# Side-chain replacements in a minibinder against a PEP-utilising enzyme mobile domain

The target was a bacterial PEP-utilising enzyme mobile domain-containing protein.

Target sequence: MRFTGVPAEPPPPVSGGETLRGWAAGVGRSTGRARALTEPDPGAIAEGEVLVARATDSSWTPVFLRAGGIVVERGGPLSHAAVVARELGVPAVLNVPAATAALDGRLVTVDGDRGEVVIHREPS

Starting binder sequence: MSRAEMEFEREIRRGLRAFRRERRRIKREAAESGGDPTAALIRLRRRFAERLTRIAEEYMRRKRNQ

A model of the two together, with the target as the first chain:
């Protein structure tokens, strides 16, 4: 939708979009650009961006340390990802099927308390 | 899993164990003295992050060169 200088009605809200659900891990909430990674390379993610991966293990700790939030397709509440994310204070949501395909490149909010990942609609 | 991958995972686990040990020490000393461990814990996390980032960067460099 486009405004032509003097809007006839208020602009639509910029927030909103799809919400994915998983298991809550790591406390808090963070918003950032999602980056899907297949290897534990901390150089592939900018500080504060959201890591998205199919699965992780302790070798991913360096990436967790750069990430502002974490989303993993596979993993439960007792997994290394859950334990380490909570230990490092990084919001995380686990067990989110197809997260790498759905989230890569998108602006998202990871809510580690509610187990939710909100995909934000971005205006042009 | 390659030998390089196994060595990388071992180094990360070793680093995490050392971080956990040092974090416990800092918290214990603060509790005994009635002090606030926050600044020391922040510094520990930064040093830990730097150490693990160097380990991961070295691994990625070696993997790229193979």
């Amino acid at each position: 939708m486009r405004f032509t200088g003097v809007p006839a009605e208020p602009p639509p809200p910029v927030s909103g979009g799809e919400t994915l659900r998983g298991w809550a891990a790591g406390v808090g909430r963070s918003t950032g650009r999602a980056r899907a990674l297949t290897e534990p390379d901390p150089g592939a993610i900018a500080e504060g961006e959201v890591l998205v991966a199919r699965a992780t293990d302790s070798s991913w700790t360096p990436v967790f340390l750069r990430a502002g939030g974490i989303v993993v397709e596979r993993g439960g509440p007792l997994s290394h990802a859950a334990v380490v994310a909570r230990e490092l204070g990084v919001p995380a949501v686990l067990n989110v099927p197809a997260a790498t395909a759905a989230l890569d490149g998108r602006l998202v909010t990871v809510d580690g308390d509610r187990g939710e990942v909100v995909i934000h609609r971005e205006p042009s | 899993m390659s030998r390089a991958e196994m060595e990388f995972e071992r180094e990360i686990r070793r680093g995490l164990r050392a971080f956990r040990r040092e974090r416990r020490r800092i918290k214990r000393e603060a509790a005994e003295s009635g002090g606030d461990p926050t600044a020391a814990l922040i510094r520990l996390r930064r040093r830990f992050a730097e150490r693990l980032t160097r380990i991961a960067e070295e691994y990625m460099r070696r993997k790229r060169n193979q």

All structures and binding effects described here were computed, and none was measured.

## 1. F48V and K63T

In the binder's second helix, F48 rested against target T61 and L65, and K63 formed a salt bridge with target E39. Together, F48V and K63T were predicted to impair binding severely, so the starting design remained the current lead. No reliable complex emerged, possibly because valine left a gap and threonine removed a charge pair.

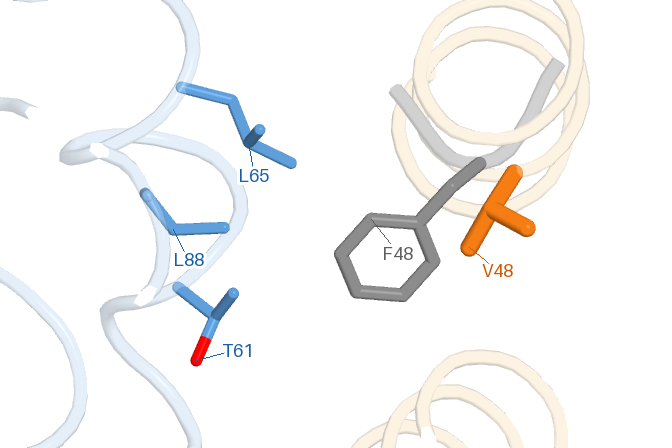
F48V overlaid on the earlier pose, with the old side chain gray, the new one orange and target T61, L65 and L88 blue. The close-ups each come from a single predicted structure, whose polar contacts are dashed; the text follows the consensus of the predictions, so the two can differ.

## 2. R13A and A56L

Binder R13, in the first helix, grazed target S58, while A56, in the second, touched target P42 and P62. With R13A and A56L the modelled interface improved, and this variant became the current lead. L56 kept both prolines and reached target S59, whereas A13 made no stable contact. Among other shifts, binder I12 moved from target P62 to T61, and binder L16 gained target L88. Leucine probably filled the space beside the proline rings better, although its effect was not isolated.

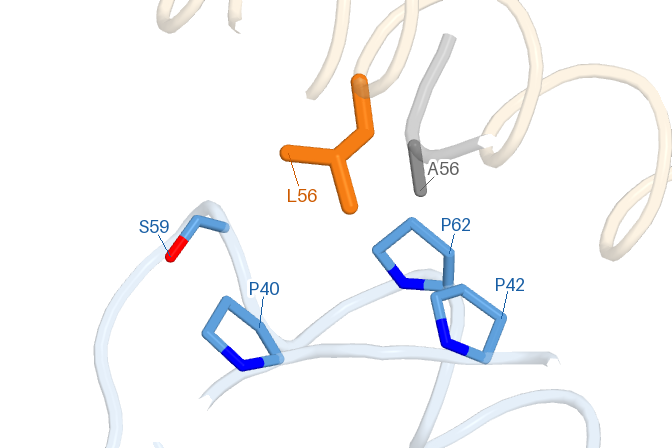
A56L with target P40, P42, S59 and P62.

## 3. F8L and L56N

Binder F8 lay against target S58 and S59, and binder L56 against P42, S59 and P62. Combining F8L with L56N was predicted to destabilize the complex greatly. The binder had no dependable placement, perhaps because a polar amide suited the nonpolar prolines poorly.

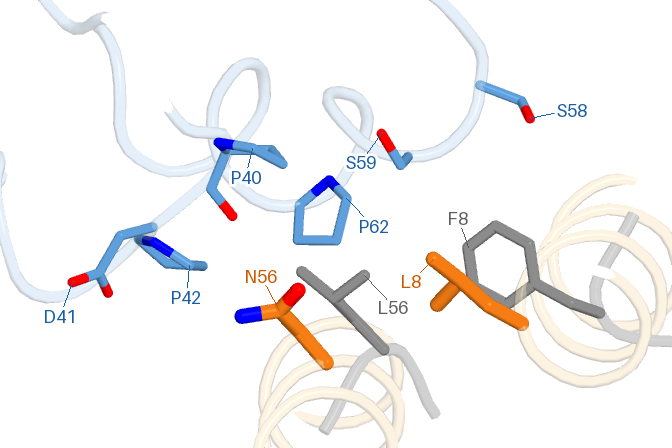
L56N and F8L with target P42, S58, S59 and P62.

## 4. R54A and E57N

R54A and E57N replaced two charged second-helix residues that had no lasting contact with the target. The pair was predicted to be advantageous and joined the current lead. Neither new residue engaged the target, so contacts did not explain the gain.

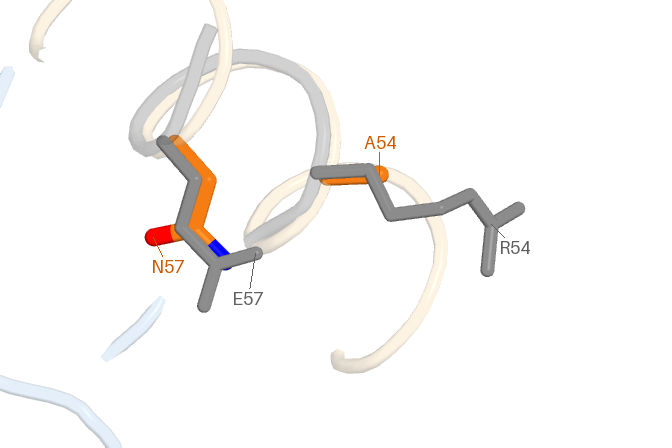
R54A and E57N, with no target residue near enough to show.

## 5. T53V and L56G

T53V and L56G altered binder residues that shared target P42, with L56 also meeting target S59 and P62. The modelled interface deteriorated sharply, leaving no trustworthy arrangement. Glycine has no side chain to cover the prolines and tends to loosen helices, either of which may have contributed.

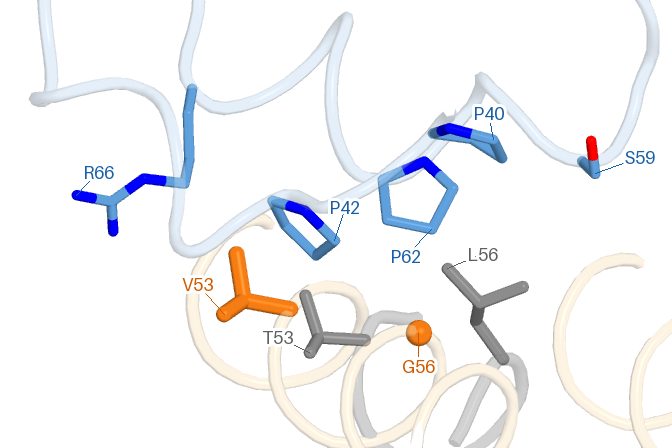
L56G and T53V with target P42, S59, P62 and R66.

## 6. R46Y and L56Y

Binder R46 formed a salt bridge with target E47, and binder L56 covered the proline patch. Tyrosine at both positions was predicted to be highly damaging. The binding mode became uncertain, plausibly because the charge pair was lost or the ring at 56 was too bulky.

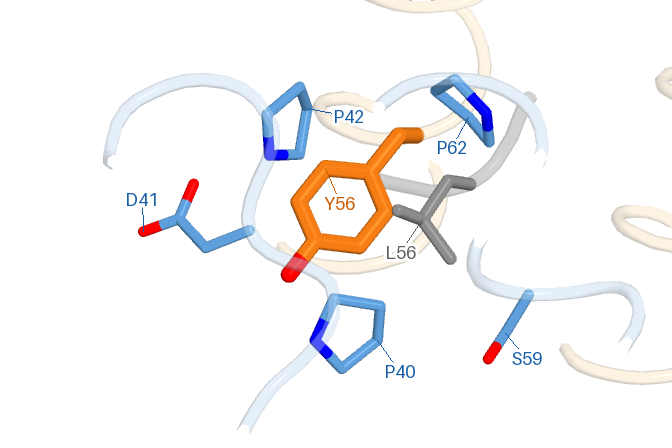
L56Y with target P40, D41, P42, S59 and P62.

## 7. F8A and R45S

Binder F8 covered target S58 and S59, while binder R45 hydrogen-bonded to the backbone of target L65 and A67. F8A with R45S was predicted to impair binding greatly. No convincing complex was obtained, and the shorter side chains probably could not reach their former partners.

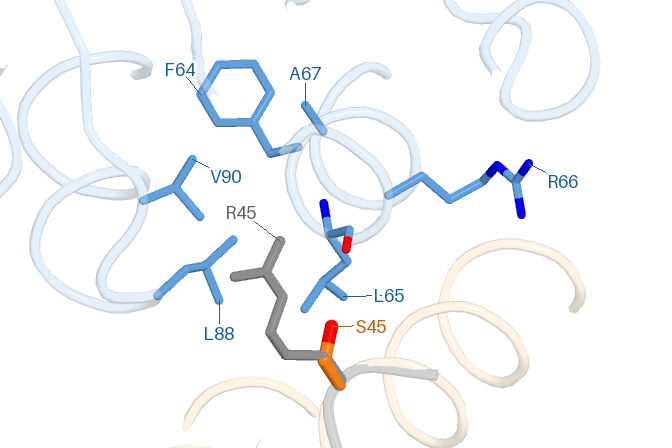
R45S overlaid on the earlier pose, near target L65, A67 and L88.

## 8. F8L and E9F

F8L and E9F changed the binder's ring over target S58 and S59 and the adjacent glutamate hydrogen-bonded to S58. They were predicted to destabilize the complex severely, and its geometry was unresolved. Phenylalanine cannot make that hydrogen bond, and leucine may have covered the serines less well.

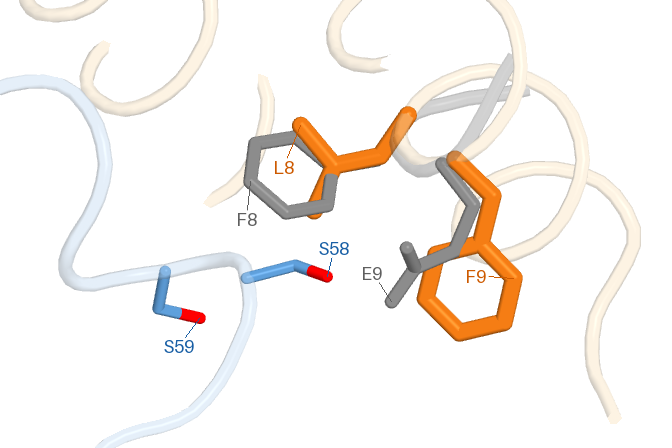
E9F and F8L overlaid on the earlier pose, near target S58 and S59.

## 9. F19K and R45N

Binder F19 nestled against target L65 and L88, and binder R45 bonded to the nearby target backbone. Under F19K and R45N the modelled interface deteriorated drastically, with no reliable placement. Likely causes were a charge beside two leucines and asparagine's shorter reach.

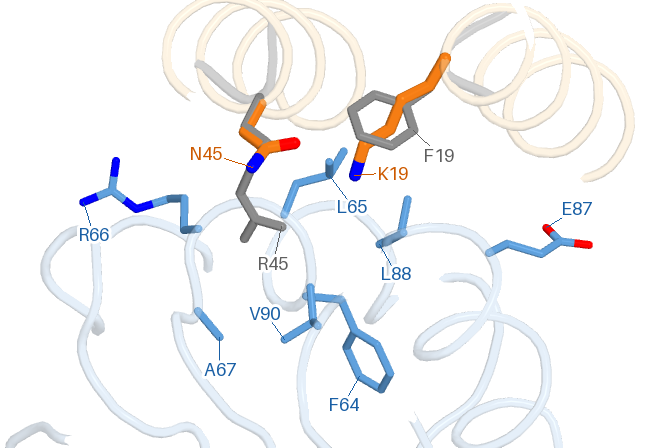
R45N and F19K overlaid on the earlier pose, near target L65, A67 and L88.

## 10. F8D and R20Q

Binder F8 contacted the target's serine pair, and binder R20 formed a salt bridge with target E87. F8D with R20Q was predicted to be very damaging. New contacts could not be assigned, but the loss of aromatic surface, the charge pair or both might have been responsible.

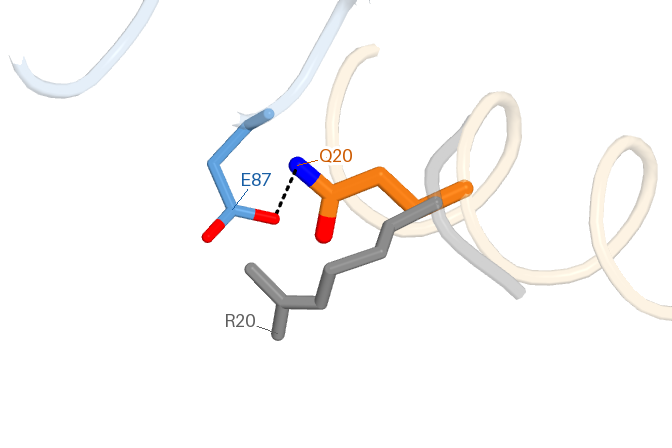
R20Q with target E87.

## 11. L16F and R23Q

Binder L16 sat against target T61, V84 and L88, while binder R23 brushed L88 and G89. L16F and R23Q together were predicted to impair binding strongly. F16 retained the leucine's partners and added target E87, and Q23 skimmed target E87 and L88. These contacts did not account for the decline.

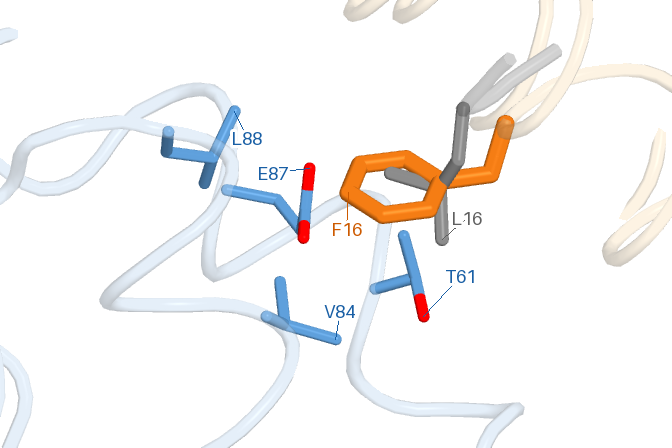
L16F with target T61, V84, E87 and L88.

## 12. A49M and T53W

A49M and T53W enlarged binder residues that touched target L65 and P42, respectively. The combination was predicted to destabilize the complex greatly. No well-defined binding mode remained, suggesting that the added bulk held the second helix away from the target.

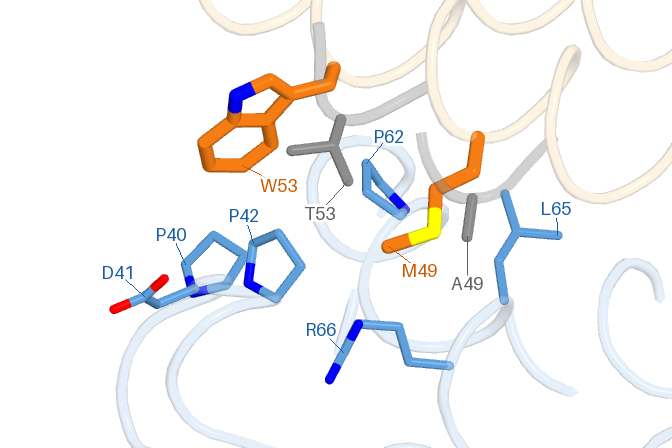
T53W and A49M with target P42, P62, L65 and R66.

## 13. F19Y and T53V

Binder F19 contacted target L65 and L88, and binder T53 met target P42. F19Y and T53V, which added one hydroxyl and removed another, were predicted to be severely damaging. The binder could not be placed reliably. A hydroxyl beside the leucines may have been costly, but T53V, also present in trial 5, could equally have mattered.

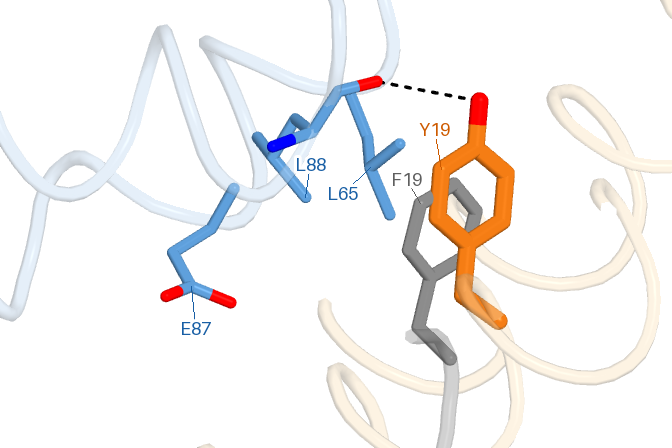
F19Y with target L65, E87 and L88.

## 14. E9Q and R45W

Binder E9 hydrogen-bonded to target S58, and binder R45 to the backbone of target L65 and A67. After E9Q and R45W, the modelled interface deteriorated steeply and had no dependable geometry. Rigid tryptophan probably could not reproduce arginine's flexible reach toward backbone carbonyls.

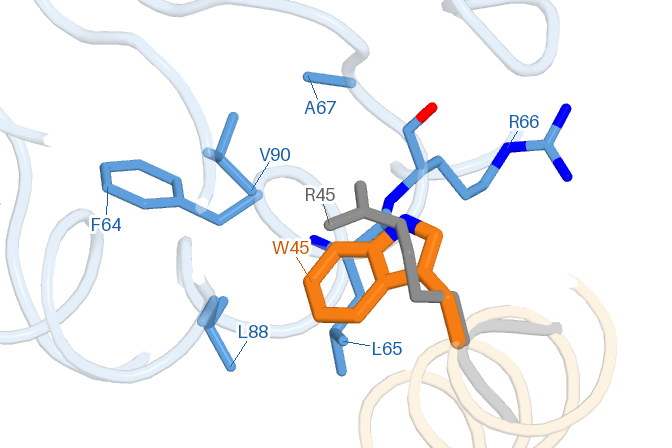
R45W overlaid on the earlier pose, near target L65, A67 and L88.

## 15. R23Y and T53I

Binder R23 lightly touched target L88 and G89, and binder T53 rested on target P42. R23Y with T53I was predicted to impair binding severely. Y23 had no persistent partner, while I53 kept target P42 and added R66. Binder F48 lost target L65, and binder R45 gained a hydrogen bond to the backbone of target L88. The second helix may have shifted unfavorably.

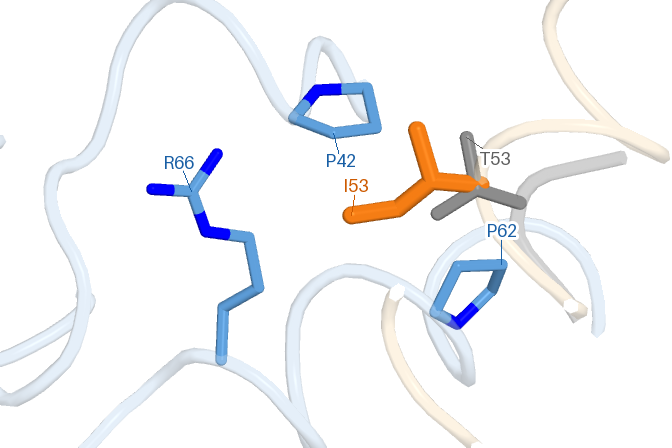
T53I with target P42, P62 and R66.

## 16. L16K and A49W

Binder L16 lay on target T61, V84 and L88, and binder A49 on target L65. Introducing L16K and A49W was predicted to destabilize the complex strongly. No credible arrangement was found, perhaps because lysine brought charge to a largely nonpolar patch or tryptophan crowded L65.

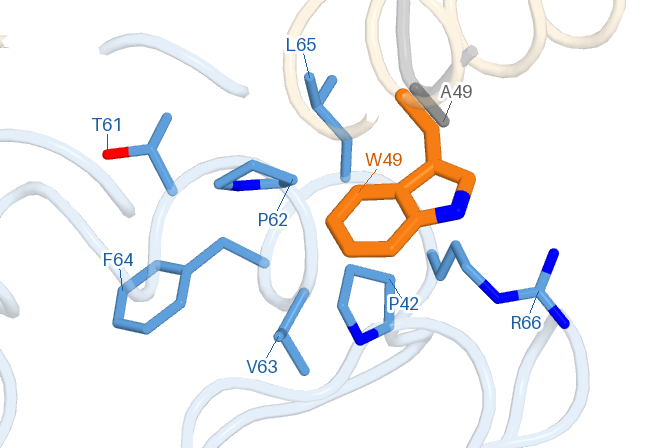
A49W overlaid on the earlier pose, near target P62, L65 and R66.

## 17. R20V and K27L

Binder R20 paired with target E87, whereas binder K27 had no regular partner on the target. R20V with K27L was predicted to improve binding, and both entered the current lead. V20 rested against E87, and L27 still made no stable contact. Binder R23 settled onto target L88, while binder L16 lost target T61. The salt bridge thus appeared dispensable, making F8D the likelier liability in trial 10, although neither replacement here could be credited alone.

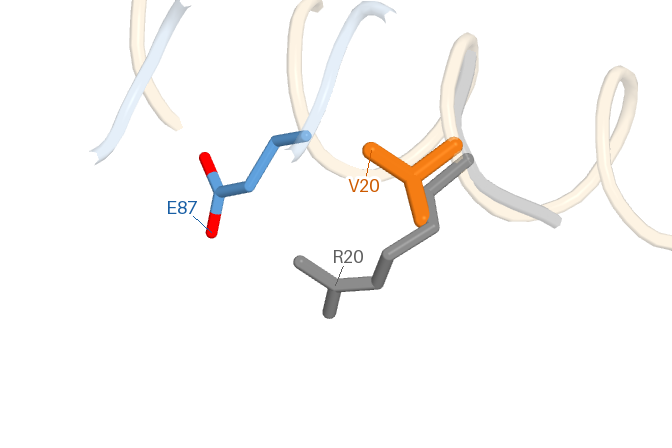
R20V with target E87.

## Final design and predicted preferences

The best design came from trial 17 and carried R13A, R20V, K27L, R54A, A56L and E57N. Together, these were predicted to improve binding greatly over the start, with a confidently modelled interface.

Final binder sequence: MSRAEMEFEREIARGLRAFVRERRRILREAAESGGDPTAALIRLRRRFAERLTAILNEYMRRKRNQ

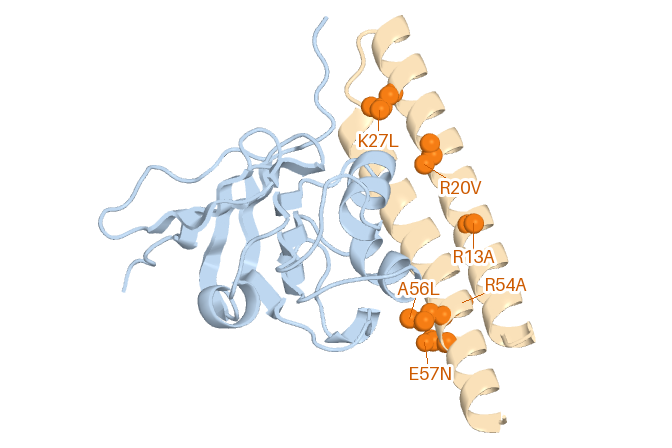
The final complex, with the target pale blue, the binder pale orange and side chains differing from the start as orange spheres.

The predictions favored a largely nonpolar binder face spanning both helices. On the first, this meant phenylalanine at 8 over target S58 and S59, isoleucine at 12 on T61, leucine at 16 on V84 and L88, and phenylalanine at 19 on L65 and L88. On the second, binder F48, A49 and L52 gathered around target L65, while binder T53 met target P42 and a medium-sized aliphatic residue, leucine, at 56 covered P42 and P62.

The favored designs also kept polar links from binder E9 to target S58, binder R45 to the target backbone, and binder R46 to target E47. Arginine stayed at binder position 23, whereas valine sufficed at 20, opposite target E87.

The predictions disfavored variants that shrank binder F8 or F48, enlarged L16, A49 or T53, added polarity at 16 or 19, replaced E9, R23 or R45, or put glycine, asparagine or tyrosine at 56. Because replacements were always tested in pairs, each single-position preference remained an inference.